A cysteine at the end of a strand, followed by a glycine-rich loop, marks one side of the site considered here on PTS galactitol transporter subunit IIB from Tractidigestivibacter scatoligenes. The binder is an 88-residue minibinder. All structures and effects on binding come from computation, not experiment.

Target sequence: MSDKKKRILIACGSGIVTSTIARKKIEELLDTHGYKGRYEIVQVPLSTASKKSKDCDFIVATAIKPSELHCPFVDGTPYLMGRHEDEANKQILHLMGK

Starting binder: SNSDVTVTVTVSDDGEIIVESNSDDENHKKVAKEFKKAGEKLKKMSKEDAEKEVSKLFLRHQGIPPDDEIFLIKLLKAFLKLIDKLKQ

Predicted complex (target, then binder):
């Protein structure tokens, strides 16, 4: 395990409602899988995601994937739907282990 | 307030998808009409494909008028309930 905190961006297309829904579910996932205190989540507008992706470990978006990203991308829409969350969970836990 | 707005999606006796809302906002009515129109093809899809299609529809309407995140989430949830009923 890395000694430093993982920096996770959560982005949505407008406002903060969809990213807040995803954030709560992701915090529960990480806290229950041994990562409590080992991550920092920053909620960002989609318009800033490309620039900020240079300075994060990965991004979860509840919006259309930006055309240019400098870190791994996870589709966060399963958390809004309450459907297919297992696949998103698996991807996030994999990225946390690197 | 947008928190008081309701959205329901049902199928009429004729098989038409009906989107109902207590909102008087013309932009809400416009996006609901677009969801209804796109939603007609959901009847012929698998459950998984229909869920993906509704997700795509939701994503395409982010950041354009009405750009009302709460209303869009309510539309998404209402269509997911419809998909569950149609694909039981």
């Amino acid at each position: 395990m890395s000694d430093k905190k993982k920096r996770i961006l959560i982005a949505c297309g407008s406002g903060i409602v969809t990213s807040t829904i995803a954030r709560k579910k992701i915090e529960e996932l990480l806290d229950t899988h041994g990562y409590k205190g080992r991550y920092e989540i920053v909620q960002v507008p989609l318009s800033t995601a490309s620039k900020k992706s240079k300075d994060c470990d990965f991004i979860v978006a509840t919006a259309i994937k930006p055309s240019e990203l400098h870190c791994p991308f996870v589709d966060g829409t399963p958390y809004l739907m309450g459907r297919h969350e297992d696949e998103a969970n698996k991807q996030i836990l994999h990225l946390m282990g690197k | 307030s947008n928190s008081d707005v309701t959205v329901t999606v049902t199928v009429s006796d004729d098989g038409e998808i009906i989107v109902e809302s207590n909102s008087d906002d013309e932009n809400h009515k416009k996006v609901a009409k677009e969801f209804k129109k796109a939603g007609e093809k959901l009847k012929k899809m698998s459950k998984e494909d229909a869920e993906k299609e509704v997700s795509k529809l939701f994503l395409r309407h982010q950041g354009i008028p009405p750009d009302d995140e709460i209303f869009l989430i309510k539309l998404l949830k209402a269509f997911l309930k419809l998909i569950d009923k149609l694909k039981q």

Initially, binder E69 and I73 meet target V17 and T18, just beyond that loop. Binder F58, L76 and L80 cover target L80 and M81, while binder E51 and D84 pair with target R83. Each candidate is made from, and compared with, the best design so far, called the template.

The first candidate is L59N/Q62N/L76M/D84Q. In the template, L59 rests on target A63, I64 and T77, Q62 contacts target T62 and A63, L76 touches target M81, and D84 pairs with target R83. The candidate underperforms in silico. M76 adds contact with target L80, but N59 retains only A63 and Q84 loses the salt bridge. Either loss could be responsible.

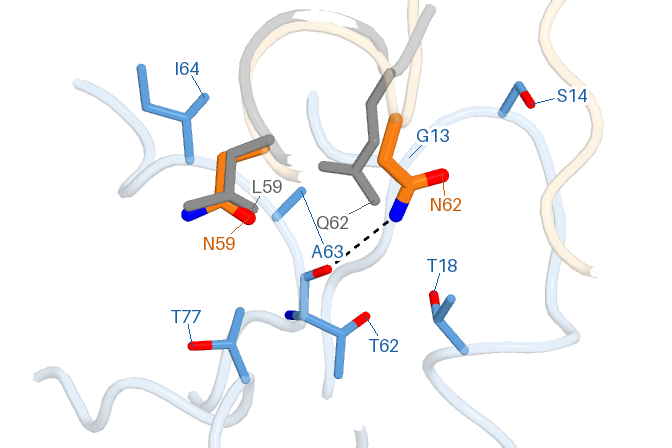
L59N/Q62N near target T62, A63, I64 and T77, with old side chains gray, new ones orange and target residues blue. Dashes in these pictures mark polar contacts in a single prediction; only those that persist from model to model count as bonds in the text.

E69I replaces a glutamate that lies against target V17 and T18 and hydrogen-bonds to their backbone and the T18 side chain. The modelled interface deteriorates. Isoleucine keeps the packing but cannot form these bonds, suggesting that nonpolar contact alone is insufficient here.

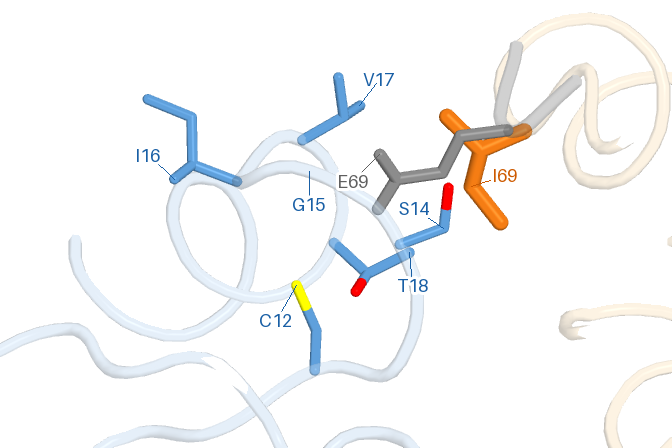
E69I beside target G15, I16, V17 and T18.

E51L/F58Y alters a glutamate bonded to target R83 and H84 and a phenylalanine seated on target T18 and L80. By the model, this candidate is far less likely to bind. No reliable arrangement of the complex emerges, so the effects of removing a charge and adding a hydroxyl cannot be traced.

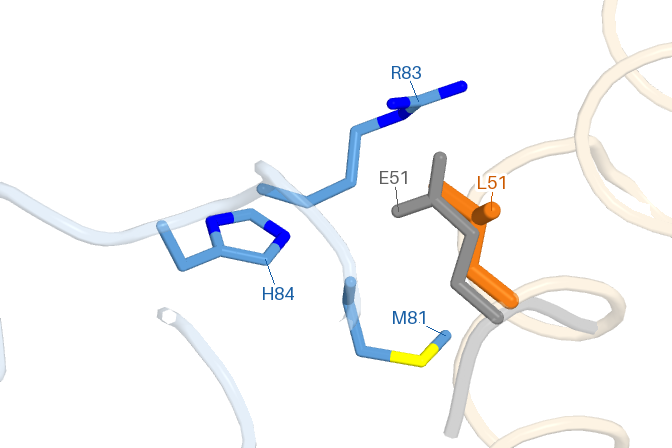
E51L with target M81, R83 and H84.

In S55K/K77R/L80I/K87F, the original S55 touches target M81, K77 grazes target L80, binder L80 lies on target M81 and R83, and K87 has no lasting partner. The candidate is superior by the score and becomes the template. K55 forms a salt bridge with target D75 and a hydrogen bond to target T77 while still covering M81. R77 bonds to the backbone of target L80, I80 preserves the earlier packing, and F87 remains unengaged. The added polar contacts plausibly outweigh a lost bridge between binder E51 and R83, although no change is tested alone.

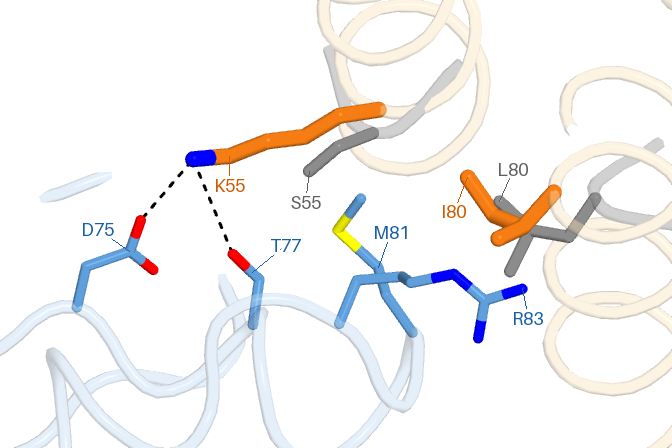
S55K/L80I with target D75, T77, M81 and R83.

Q62R/E69R exchanges a glutamine bonded to the backbone of target T62 and a glutamate bonded to that of target V17 and T18. The modelled interface deteriorates sharply. Those bonds disappear, and both residues bond to target S14 instead. Backbone NH groups at the start of a helix generally favor acceptors and negative charge, so arginine may fit poorly near V17, though either change could contribute.

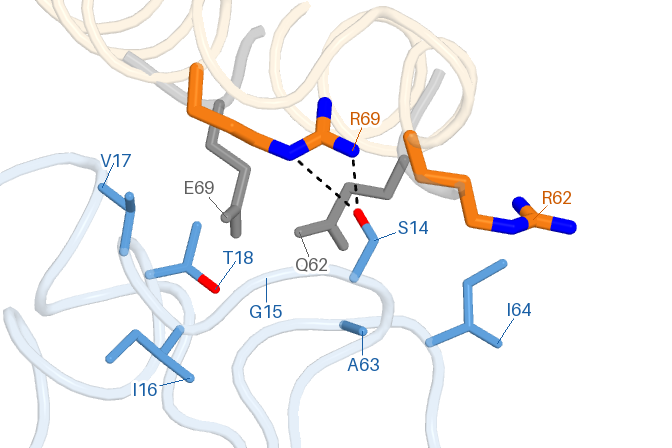
Q62R/E69R near target S14, V17, T18 and A63.

K55F/L59I/R77F/I80N involves the binder's contacts with target D75 and T77 (K55), A63 (L59), the L80 backbone (R77), and M81 and R83 (I80). It is far inferior by the score, and the model cannot place the binder with confidence. Replacing charged groups with rings while making a packing residue polar may undermine this whole face.

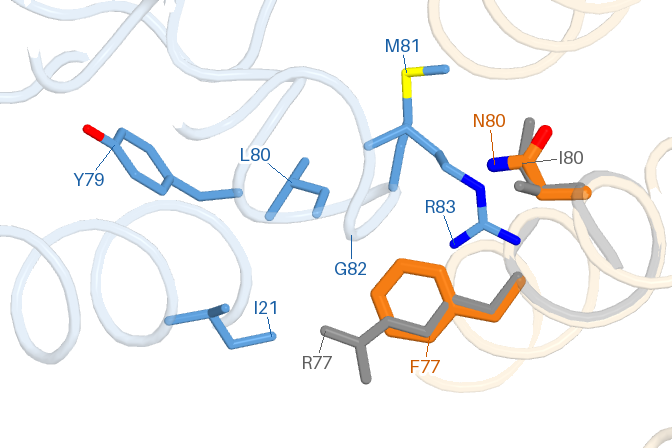
R77F/I80N, overlaid on the template's pose, near target L80, M81 and R83.

I80Y changes only the isoleucine lying against target M81 and R83. This candidate underperforms heavily in silico. Tyrosine keeps both contacts and adds a backbone hydrogen bond with R83, while binder E69 loses its bond to the target T18 backbone. The contacts do not explain so large a decline, though the bulky ring may shift the binder.

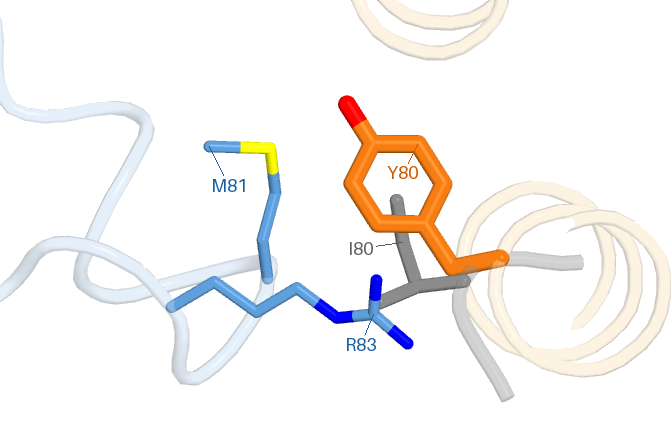
I80Y against target M81 and R83.

R77S/D84W substitutes the arginine bonded to the target L80 backbone and the aspartate paired with target R83. Binding is less likely, by the model. S77 only brushes the target, and W84 lies on R83 without balancing its charge. Packing probably fails to compensate for the lost polar interactions, whose separate weights are unknown.

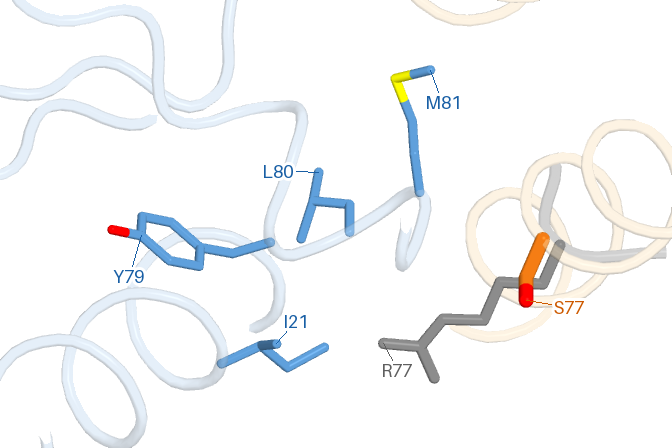
R77S near target L80 and M81.

E69Q puts an amide in place of the carboxylate that sits by target G15 and bonds to the V17 and T18 backbone. The candidate is about level with the template by the score and is not retained. Q69 bonds instead to the backbone of target S14 and touches V17. The charge thus appears dispensable when a polar side chain of similar shape finds another backbone partner.

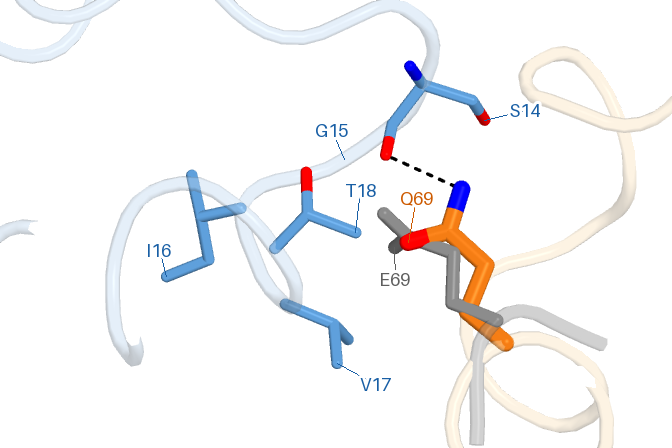
E69Q beside target S14, V17 and T18.

K55E reverses the charge of the lysine that pairs with target D75 and contacts target T77 and M81. The result is inferior by the score. E55 keeps the T77 hydrogen bond and the packing, but brings negative charge close to D75. Attraction turning into repulsion is the likely cause.

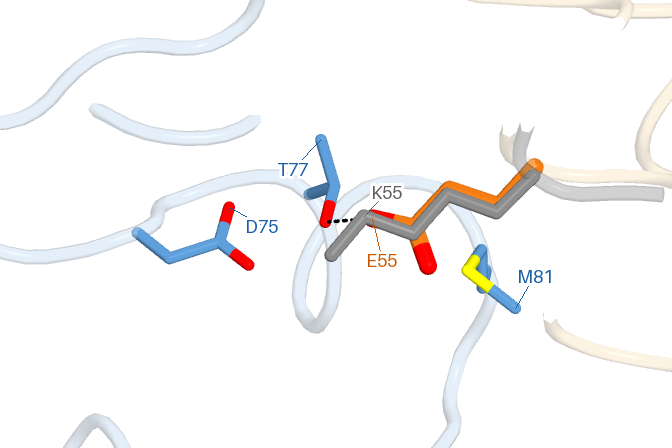
K55E with target D75, T77 and M81.

K47E/I73V changes a lysine with no persistent target contact and an isoleucine resting on target V17, T18 and I21. The modelled interface improves, and both changes are carried forward. E47 forms a salt bridge with target R83, binder E51 regains its own, and V73 only skims T18 and I21. A more acidic environment around R83 is a reasonable explanation, but the smaller valine may also help the binder settle.

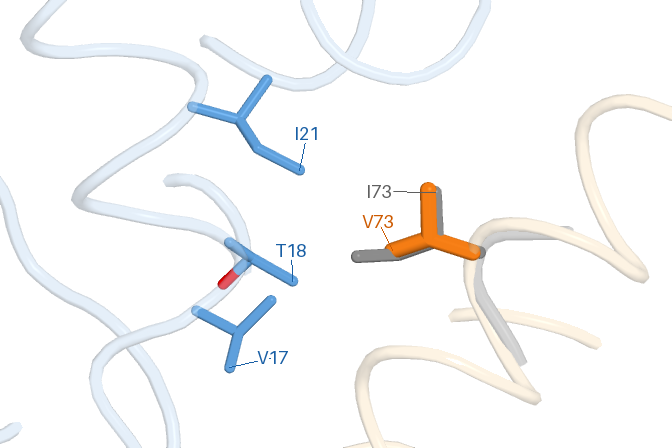
I73V near target V17, T18 and I21.

Next comes K55H/Q62K/I64T/E69L. In the template, K55 pairs with target D75, Q62 touches target A63, binder I64 grazes target S14, and E69 bonds to the backbone of target I16 and V17. The candidate underperforms by a wide margin in silico and has no dependable bound structure. This is consistent with the earlier costs of losing the lysine at 55 and polarity at 69, without identifying a single cause.

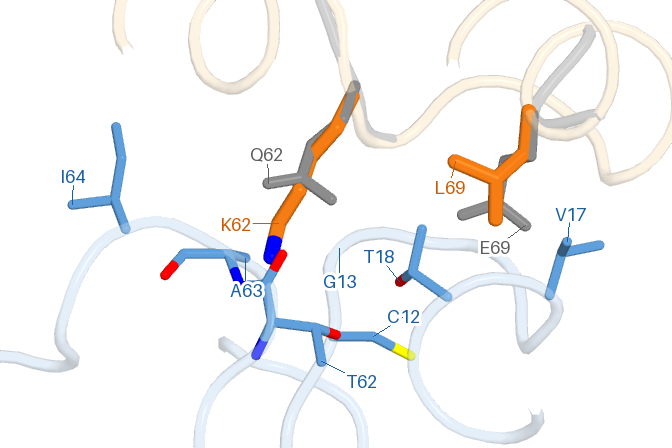
Q62K/E69L, overlaid on the template's pose, near target V17, T18, T62 and A63.

G63N adds a side chain to a binder loop residue in faint contact with target G13 and S14. It outperforms the template in silico and replaces it. N63 itself remains peripheral, but its neighbor Q62 leaves target A63, forms a backbone-to-backbone bond with S14, and lies against target I64 while bonding to its backbone. The benefit therefore seems indirect, perhaps because replacing flexible glycine favors a better-fitting loop shape.

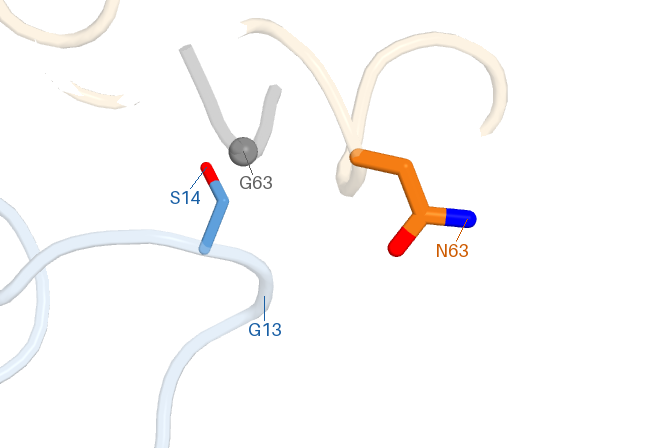
G63N beside target G13 and S14.

E51M/P66F/E69M/R77M replaces residues contacting target M81, R83 and H84 (E51), G15 (P66), G15 through T18 (E69), and the L80 backbone (R77). By the model, binding becomes much less likely. F66 lies on target V17, the methionines make none of the former polar bonds, and binder Q62 loses its newly acquired ones. The combined loss of polar interactions probably accounts for the decline.

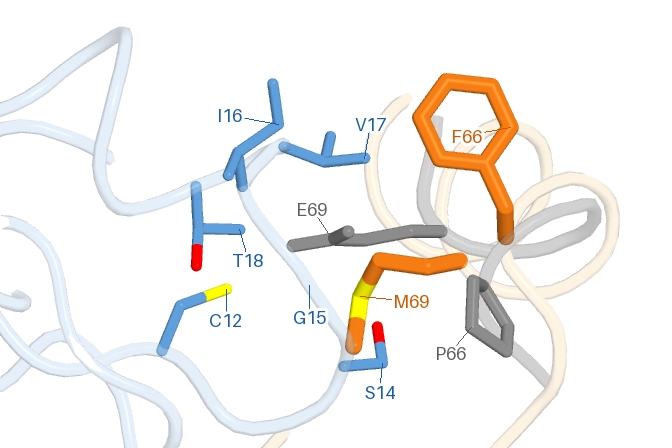
P66F/E69M near target S14, G15, V17 and T18.

N63L exchanges the asparagine lightly touching target G13 and S14 for a nonpolar residue of similar size. Here the modelled interface deteriorates. L63 additionally grazes target L46, but binder Q62 leaves target I64 and returns to A63. Asparagine apparently positions its neighbor in a way that neither glycine nor leucine does.

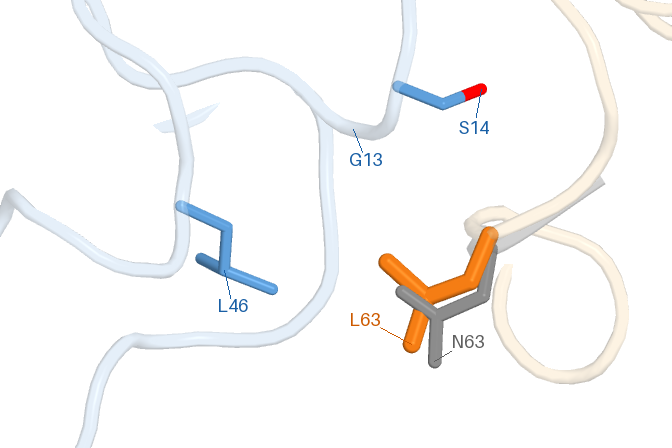
N63L with target G13, S14 and L46.

L59M/E69H alters the leucine on target A63 and I64 and the glutamate bonded to the backbone of target I16, V17 and T18. By the score, it is markedly inferior. M59 keeps its packing and also reaches target T77, whereas H69 gives up those backbone bonds for a bond to target S14. A ring may suit this spot less well than glutamate or glutamine, although the methionine cannot be excluded as a cause.

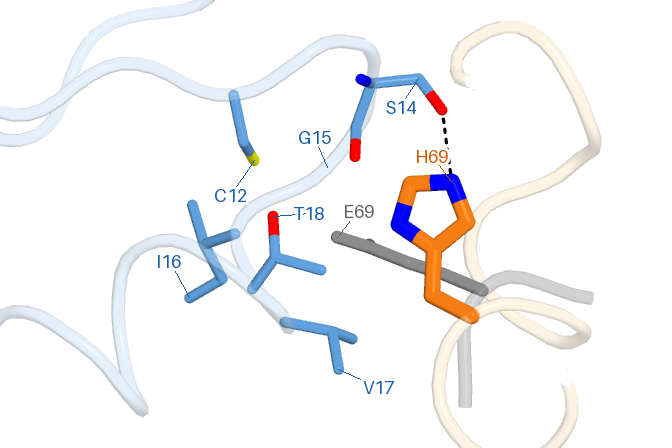
E69H beside target S14, I16, V17 and T18.

In L59I/N63K/R77K/I80L, the outgoing L59 touches target A63 and I64, N63 brushes target G13 and S14, R77 bonds to the target L80 backbone, and I80 covers target M81 and R83. The candidate underperforms severely in silico. Binder L80 keeps the packing, but I59 loses A63 and K77 loses the backbone bond. Binder Q62 also gives up its bonds to target S14 and I64, and binder E47 its bridge to R83. Several small displacements may add up, even though most of these changes are conservative.

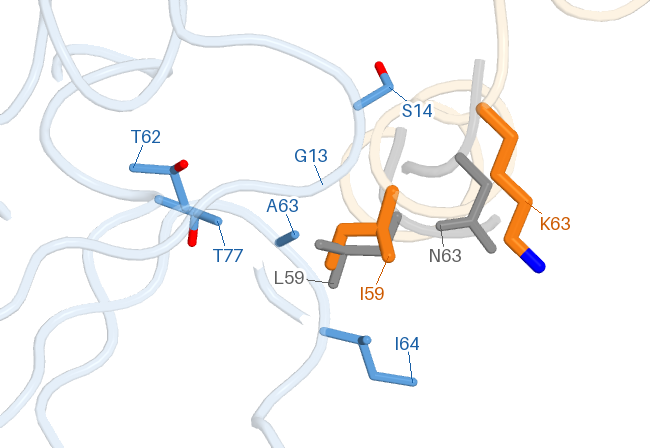
L59I/N63K near target G13, S14, A63 and I64.

The best design overall is the G63N candidate, which carries K47E/S55K/G63N/I73V/K77R/L80I/K87F. It is far superior to the starting binder by the score, and its interface is predicted with confidence.

Final binder: SNSDVTVTVTVSDDGEIIVESNSDDENHKKVAKEFKKAGEKLKKMSEEDAEKEVKKLFLRHQNIPPDDEIFLVKLLRAFIKLIDKLFQ

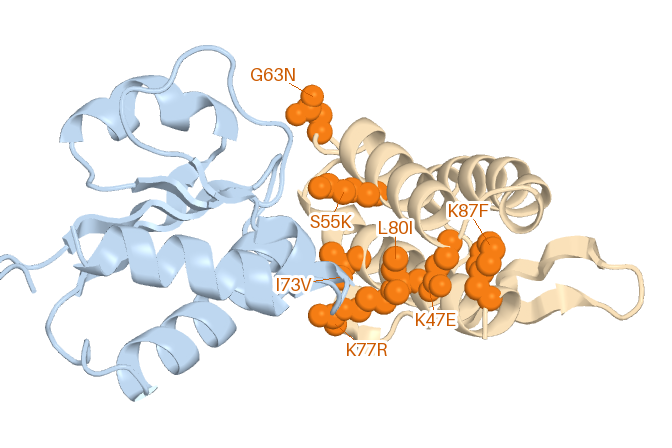
The final complex, with the target pale blue, the binder pale orange and side chains that differ from the start as orange spheres.

Against this target, the predictions favor nonpolar packing bordered by matched charges and backbone hydrogen bonds. Binder F58, L76 and I80 cover the patch around target L80 and M81, and binder L59 covers target A63 and I64. Position 80 of the binder favors an aliphatic side chain over tyrosine. Around this core, the preferred design has acids at 47, 51 and 84 facing target R83, lysine at 55 facing target D75, and arginine at 77 reaching the target L80 backbone. Of these charged positions, only 55 is tested alone.

At the target's glycine-rich loop and the adjoining helix, the predictions favor glutamate at binder position 69, with glutamine tolerated, and asparagine at 63, which appears to position binder Q62 against the target backbone. They disfavor an acid at 55, leucine at 63 and isoleucine at 69. Combinations that put a nonpolar residue, arginine or histidine at 69, or that trade the charged border for hydrophobic contact, are also predicted to bind less well.